How can a binder grip a surface that mixes acidic side chains with hydrophobic ones? Carboxylates need polar partners to replace the water they give up, while nonpolar groups need a close-fitting cover. This is the problem posed by a largely helical site on the ribbon-helix-helix CopG domain-containing protein of Ligilactobacillus salivarius. Our binder is a nanobody of 118 residues. Every structure and every effect described here comes from a computed prediction, not a measurement.

Target sequence: MTHTITMRLPKELADNLTELADNLGLTRSEMIRTAILKYVVVDNIPEYSQLKVSSNDYVRSSIKLNDLLFSIVENQAKNNHTSVNSLIVFAAQKTFDYYSELLTKLDL

Starting nanobody: QVQLVEYGGGSVQAGGYLRLSCVASGSTAVLRIFGWYRQAPGKERELVASIIGQRRTDYADSVKGRFTISRDNAKNTVYLQMNSLKPEDTAVYYCAAGGRTVDDPRYWGQGTQVTVSS

Modelled complex:
Amino acid sequence: MTHTITMRLPKELADNLTELADNLGLTRSEMIRTAILKYVVVDNIPEYSQLKVSSNDYVRSSIKLNDLLFSIVENQAKNNHTSVNSLIVFAAQKTFDYYSELLTKLDL
Amino acid sequence: QVQLVEYGGGSVQAGGYLRLSCVASGSTAVLRIFGWYRQAPGKERELVASIIGQRRTDYADSVKGRFTISRDNAKNTVYLQMNSLKPEDTAVYYCAAGGRTVDDPRYWGQGTQVTVSS
């Protein structure tokens, strides 16, 4: 079964992820799922408390996660004393920073 | 939230040259697909030139060898250098950016008129 997570993304991050996802041939939702796999499905999320994203404007977004992946995200949020929304925003920001820097280095 | 503004349009005699510029402002999103399009009276808008990334350029056959697209990232600006202008180049020129392909850009400028008289 799948879980639909309705979440709030900082407007700037949402716009950035949309452009990045388009450049990589993915939807924004697909990009966010890859971010979860890379930054949330890990043994330990070091330095989470130092990656707080704040904004004056937010947009709604929905992603679908299967039961196992959702359970992992919930447990990681609990273990890091944060919400599922904040944890996914953290992962999305990390993924944007990584690929934006990489594409720039590849002269794109 | 990206805003595109074209500059550099005007009137010139055939054989002349113009340089159009397109200044991007607004969002911090990094845009990687840019194009110049034109629409002459009574005609459909057509792609004139595109640049993907820093160096992958493509041109309509009608302008190859005469027009050059380029970018200046420090100024968030895309240029169209138009040489050997012909009356057939008369059109409103539009800058567009973003999206998945040059055929369906996400952001559009307001356009700038280019008129080439014989």

Numbering runs sequentially along each chain, without an antibody scheme. At the start, the binder's CDR1 loop sets Ala29 against target Asn16, Leu31 against target Glu19, and Arg32 against target Asn23, Leu103 and Leu108. In CDR2, Gln54 and Arg55 meet target Asp107. In CDR3, Arg100 forms a salt bridge with target Asp22, and Arg106 with target Glu19 and Asp22. Each trial edits the best design so far, called the parent, and is compared with it.

Trial 1 makes T28S and A29G in CDR1, and predicted affinity falls. In the parent, Thr28 only grazes target Glu12 and Asn16, while Ala29 rests on that asparagine and hydrogen-bonds to it through the backbone. The variant cannot be placed with confidence. Each edit removes a methyl group, so lost packing or a looser loop may be responsible.

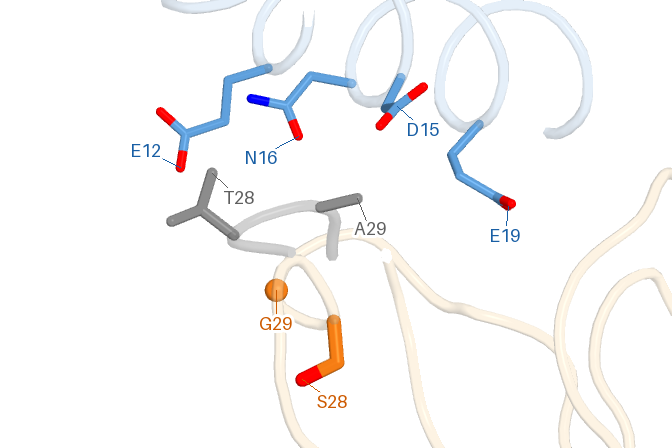
A29G and T28S laid onto the parent's pose, with old side chains gray, new ones orange, and target Glu12, Asp15, Asn16 and Glu19 blue. Throughout, dashed lines are the polar contacts of just the one model drawn; only those that persist from model to model count as bonds in the text.

Trial 2, R32L in CDR1, is predicted to bind worse. Binder Arg32 lies against target Asn23, Leu103 and Leu108, and no reliable pose emerges with leucine. A hydrophobic residue might seem apt beside leucines, but arginine probably offers a reach and a polar tip that leucine cannot supply.

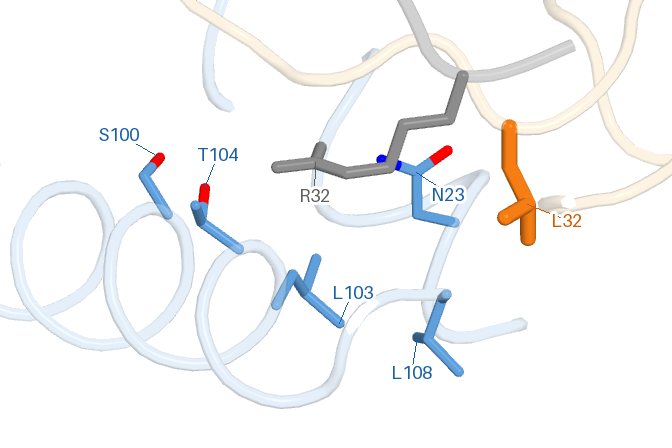
R32L with target Asn23, Ser100, Leu103, Thr104 and Leu108.

Trial 3 combines A29R in CDR1 with R100Y in CDR3 and gives a poorer predicted binder. A long, charged side chain replaces the alanine beside target Asn16, and the charge that paired with target Asp22 is removed. The new contacts are uncertain, and either edit could account for the result.

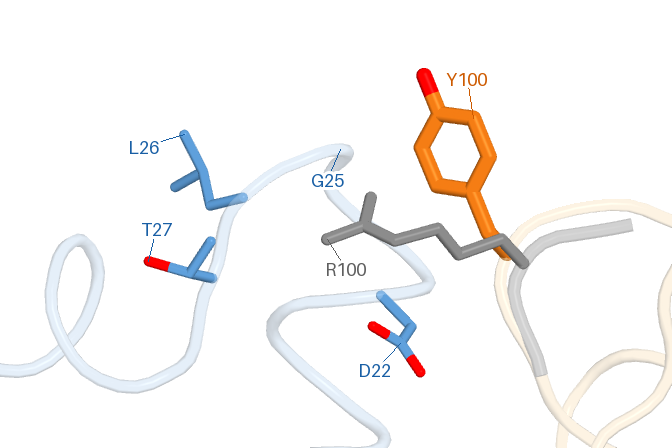
R100Y with target Asp22, Gly25, Leu26 and Thr27.

Trial 4 brings S27A in CDR1 together with G53S and Q54F in CDR2. By the model, this design is less likely to bind. The parent's Ser27 brushes target Asp15 and Asn16, its Gly53 brushes target Asp107 and Leu108, and its Gln54 leans on Asp107. A phenyl ring may suit that carboxylate poorly, but with no dependable pose and several edits, the cause stays open.

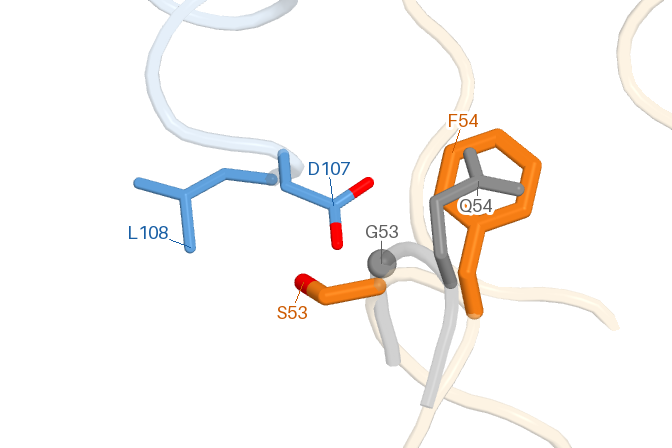
G53S and Q54F beside target Asp107 and Leu108.

Trial 5 makes R100Y alone, which is predicted to destabilize the complex. Binder Arg100 forms a salt bridge with target Asp22 and a hydrogen bond to the backbone of target Leu26. Where tyrosine would sit is unclear. The edit both removes a charge and adds a bulky ring, so we cannot tell which matters.

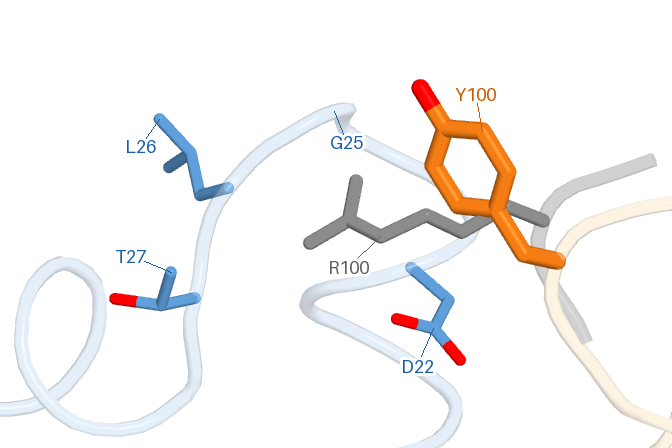
R100Y near target Asp22 and Leu26.

With Q54G in trial 6, predicted affinity falls. Glycine deletes the CDR2 side chain that lies against target Asp107 and gives the backbone more freedom. Either could explain why the model does not settle on a bound arrangement.

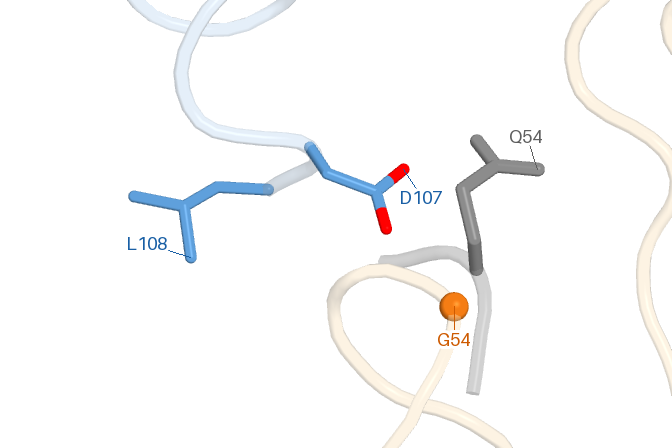
Q54G with target Asp107 and Leu108.

Trial 7 edits every CDR, with T28V, R55K and G98R, and is predicted to bind worse. In the parent, Arg55 forms a salt bridge with target Asp107, while Thr28 and Gly98 make only glancing contact, the latter with target Glu19. Lysine keeps the charge but changes the hydrogen-bond geometry, and arginine may not fit where glycine sat. No trustworthy pose is available to test these ideas.

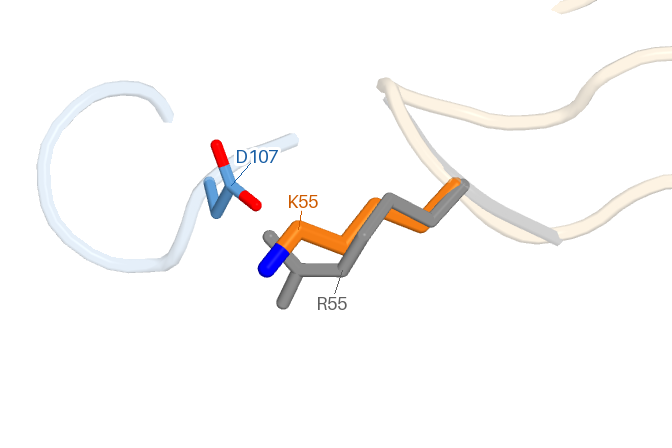
R55K laid onto the parent's pose beside target Asp107.

Trial 8, L31A in CDR1, yields a poorer predicted binder. Binder Leu31 presses against target Glu19, a reminder that glutamate has methylene groups to cover as well as a charge. Alanine is probably too short for this job, although the variant's placement is unresolved.

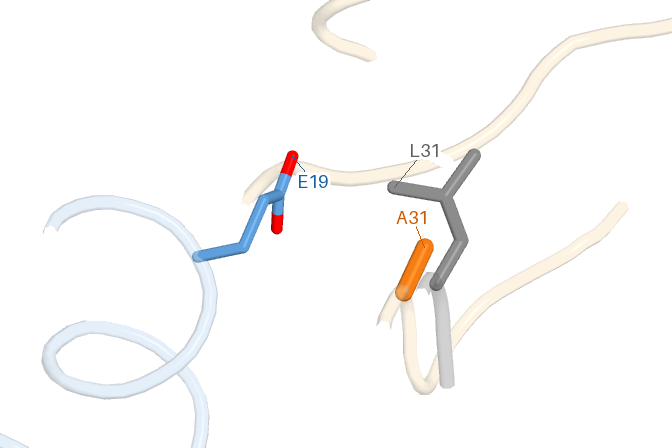
L31A beside target Glu19.

Trial 9 introduces A29P in CDR1, R56Y in CDR2 and R100P in CDR3, and predicted affinity rises. Binder Pro29 gives up alanine's backbone hydrogen bond to target Asn16 but spreads its contact over Asp15, Asn16 and Glu19, while the backbone of binder Val30 now bonds to Asn16. Binder Tyr56 covers target Leu108, whereas the arginine had no steady partner, and binder Arg32 gains a hydrogen bond to target Ser100.

Binder Pro100 still touches target Asp22, without the salt bridge or the bond to target Leu26, so those interactions are dispensable in this setting. The prolines may hold their loops in a useful shape, and the tyrosine may bury nonpolar surface, but no edit can be credited alone. All three carry forward into the new parent.

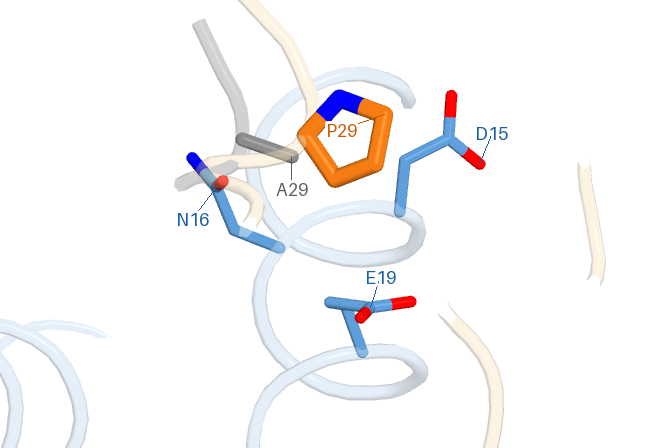
A29P with target Asp15, Asn16 and Glu19.

Trial 10, V30I in CDR1, is predicted to bind better. Like valine, isoleucine hydrogen-bonds to target Asn16 through its backbone and lays its side chain on target Phe96. Since the partners are unchanged, the likely benefit is that the extra carbon fills the space beside the ring more fully. Ile30 joins the parent.

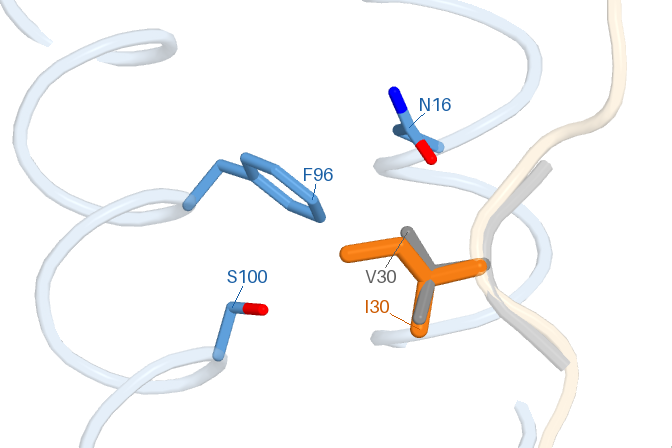
V30I with target Asn16, Phe96 and Ser100.

Trial 11 makes P29A and I30A in CDR1 and Y107L in CDR3. Predicted affinity falls sharply. The alanines trim the side chains that meet target Asp15, Asn16, Glu19 and Phe96, while binder Tyr107 only skims target Glu19 in the parent. Lost CDR1 packing is a plausible reason that no convincing pose remains, though the CDR3 edit may contribute.

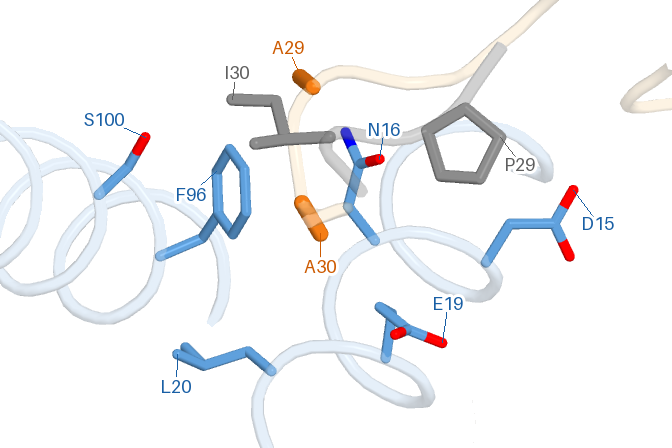
I30A and P29A near target Asp15, Asn16, Glu19 and Phe96.

Trial 12 combines R32Q, Y56S and Y107I, giving a much poorer predicted binder. The parent's Arg32 hydrogen-bonds to target Asn23 and Ser100 and lies along Leu103 and Leu108, with binder Tyr56 also against Leu108. Shorter side chains could leave these leucines exposed. This remains an inference, as the edits come together and the new arrangement is uncertain.

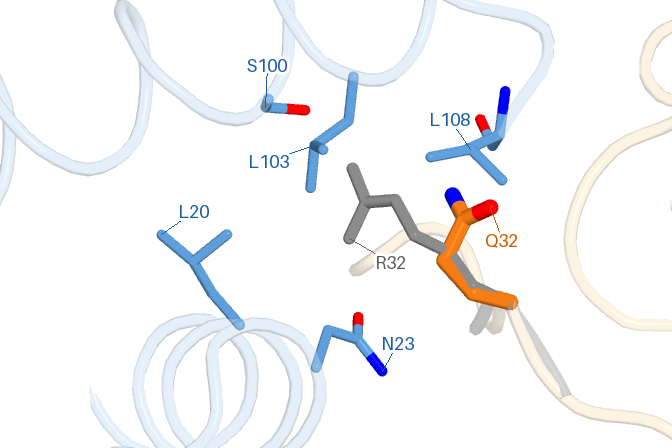
R32Q laid onto the parent's pose among target Leu20, Asn23, Ser100, Leu103 and Leu108.

In trial 13, P29E, R32D and P100E are predicted to destabilize the complex severely. Binder Pro29 sits by target Asp15 and Glu19, and binder Pro100 by target Asp22, so the glutamates would face like charges. Aspartate also reverses the charge of binder Arg32 and shortens its reach. Repulsion is a reasonable explanation, although there is no reliable structure to show it.

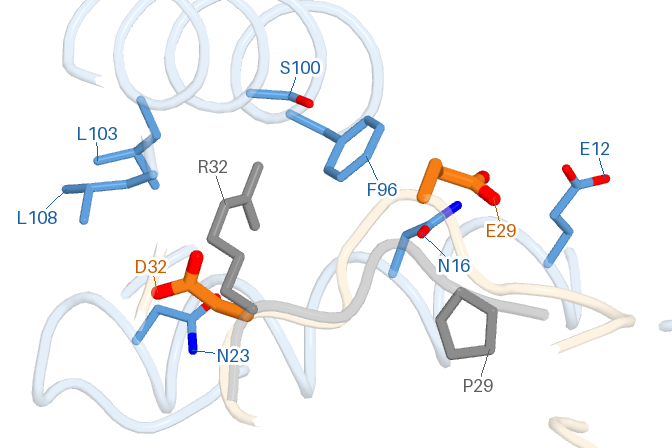
R32D and P29E laid onto the parent's pose, with target residues including Glu12, Asn16, Asn23, Ser100 and Leu108.

Trial 14, G99L in CDR3, leaves the design far less likely to bind, by the model. The backbone of binder Gly99 hydrogen-bonds to target Glu19, which demands a close approach. The leucine variant finds no clear pose, perhaps because its side chain crowds the helix or disfavors a bend that glycine allows.

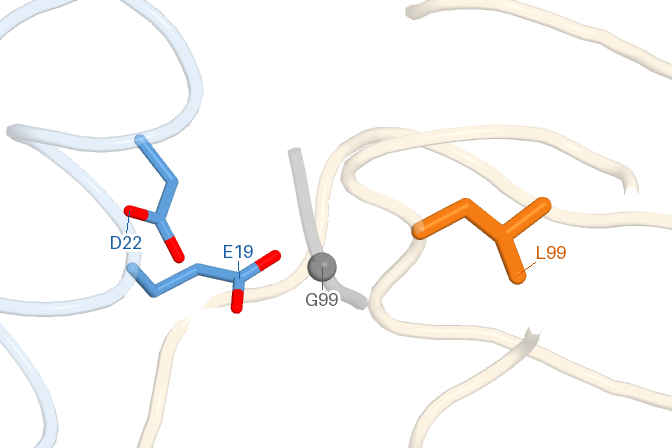
G99L beside target Glu19 and Asp22.

Trial 15 pairs P29V with G99A and is predicted to bind far worse. Binder Val29 keeps contact with target Asp15 and Glu19 but not Asn16, which gains a bond to the backbone of binder Thr28. Binder Ala99 retains the backbone bond to target Glu19 and also touches Asp22. Meanwhile, binder Arg32 leaves target Asn23, and binder Pro100 leaves target Asp22. These modest exchanges do not readily explain so large a drop.

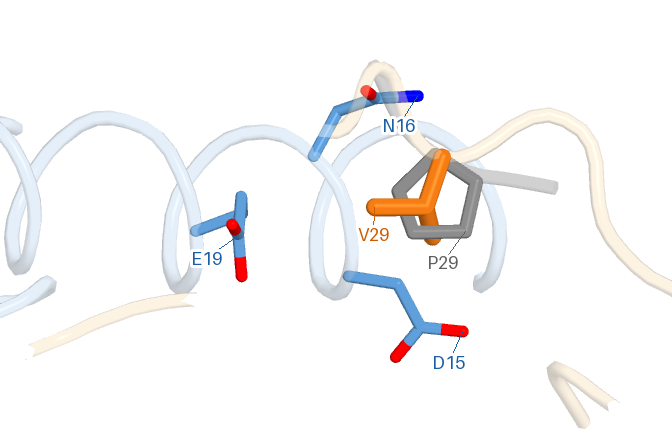
P29V with target Asp15, Asn16 and Glu19.

Trial 16 makes Q54N in CDR2 and D104G in CDR3, and the pair is predicted to stabilize the complex. Binder Asn54 keeps the backbone-to-backbone hydrogen bond with target Asp107 but loses glutamine's packing there. Binder position 104 has no steady target contact before or after. Elsewhere, binder Thr28 settles against target Glu12, and binder Arg32 and Arg55 gain hydrogen bonds to the backbones of target Leu108 and Leu106, respectively.

As in trial 15, Arg32 leaves target Asn23 and Pro100 leaves target Asp22, so those losses need not be harmful. Removing a negative charge may help against an acidic site, or the shorter amide may let CDR2 resettle. Both edits pass into the parent.

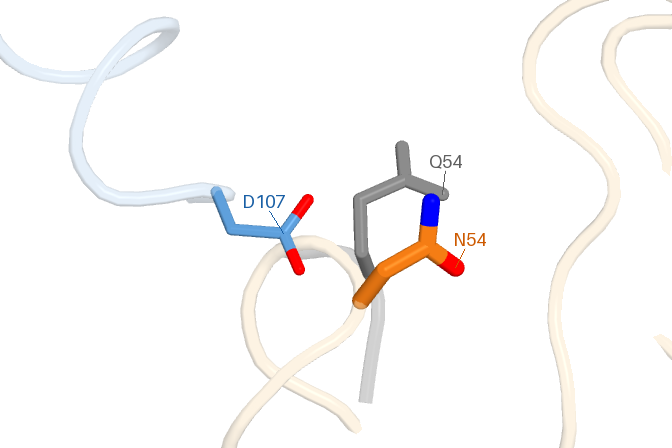
Q54N beside target Asp107.

With G98H in trial 17, predicted affinity falls steeply. Binder Gly98, in CDR3, hardly reaches target Glu19, yet the histidine variant cannot be positioned reliably. A residue with little contact can still matter, here probably by leaving room or permitting the loop's shape.

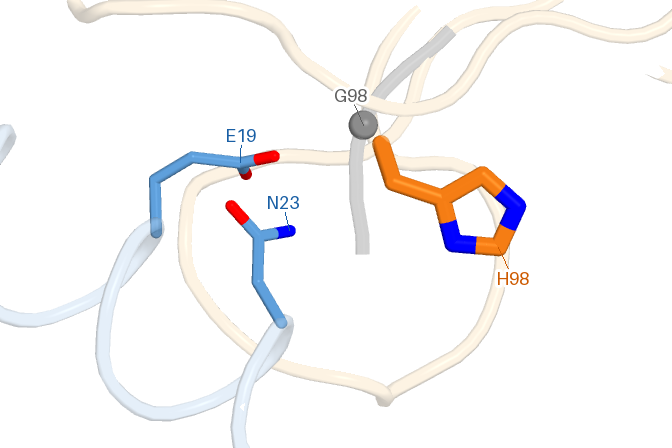
G98H laid onto the parent's pose near target Glu19 and Asn23.

Trial 18 combines L31K, G53N and Y56F, and the result is a far poorer predicted binder. Lysine replaces the leucine resting on target Glu19, asparagine adds bulk close to target Asp107 and Leu108, and phenylalanine lacks the hydroxyl of the tyrosine covering Leu108. The variant's contacts are unknown and the effects cannot be separated, but offering Glu19 a positive charge does not rescue the combination.

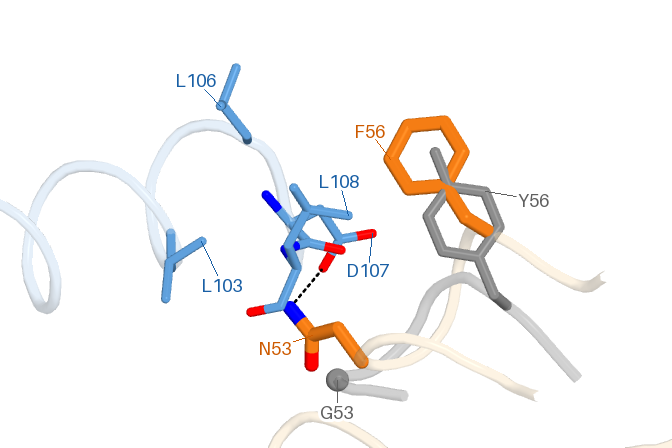
G53N and Y56F with target Leu103, Leu106, Asp107 and Leu108.

Trial 19 makes N54V in CDR2 and R106K in CDR3, and the design is predicted to bind much worse. The parent's Arg106 bridges target Glu19 and Asp22, a span that its broad guanidinium group may manage better than lysine's amine. Branched valine could also disturb the backbone that bonds to target Asp107. Without a credible pose, both explanations remain possible.

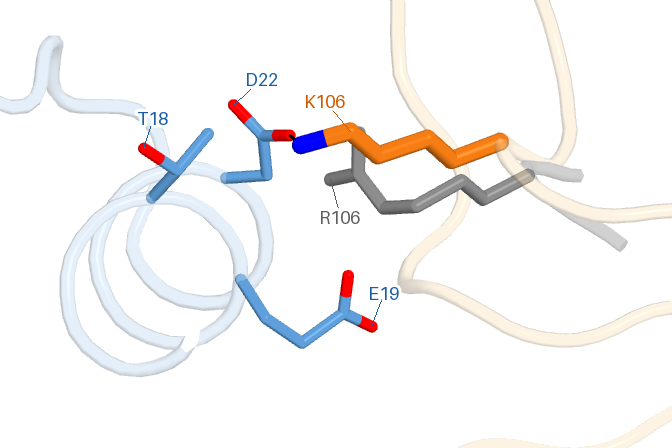
R106K with target Thr18, Glu19 and Asp22.

The best design overall is the one from trial 16. It carries A29P, V30I, Q54N, R56Y, R100P and D104G, has a confidently modelled interface, and is predicted to bind far better than the start.

Final nanobody: QVQLVEYGGGSVQAGGYLRLSCVASGSTPILRIFGWYRQAPGKERELVASIIGNRYTDYADSVKGRFTISRDNAKNTVYLQMNSLKPEDTAVYYCAAGGPTVDGPRYWGQGTQVTVSS

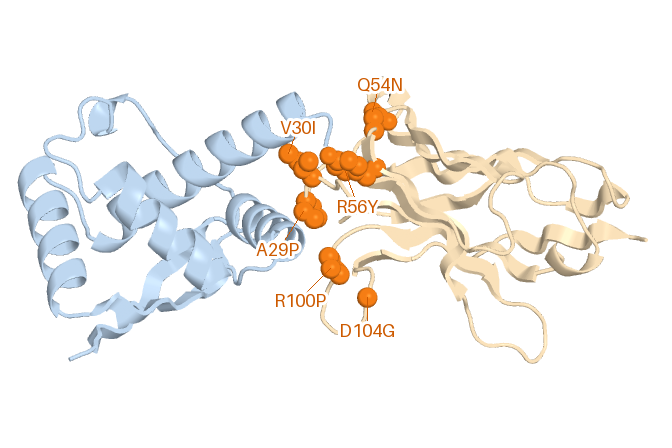
The whole final complex, with the target pale blue, the binder pale orange, and side chains that differ from the start as orange spheres.

The predictions favor a CDR1 that fits closely against the target's helices. Binder Thr28 hydrogen-bonds to target Glu12, Pro29 covers target Asn16 and Glu19, and Leu31 also rests on that glutamate. Binder Ile30, the one improvement isolated by a single edit, bonds to target Asn16 and meets Phe96. Near the target's C-terminus, the favored binder has a long, polar-tipped Arg32 reaching target Ser100, Leu103 and Leu108, a small amide at position 54 with its backbone bonded to target Asp107, and Arg55 and aromatic Tyr56 against target Leu108.

In CDR3, the predictions favor glycines at 98 and 99, the latter bonding to target Glu19 and Asn23, and Arg106 to pair with target Glu19 and Asp22. Binder Pro100 and Gly104 make no steady contact in the final model, and their individual value is unknown. The predictions argue against bulk at binder positions 98 and 99 and against shortening Leu31 or Arg32. With less certainty, because those edits came in groups, they also discourage trimming Pro29 and Ile30, exchanging interface arginines for lysines, and placing acidic side chains opposite this acidic surface.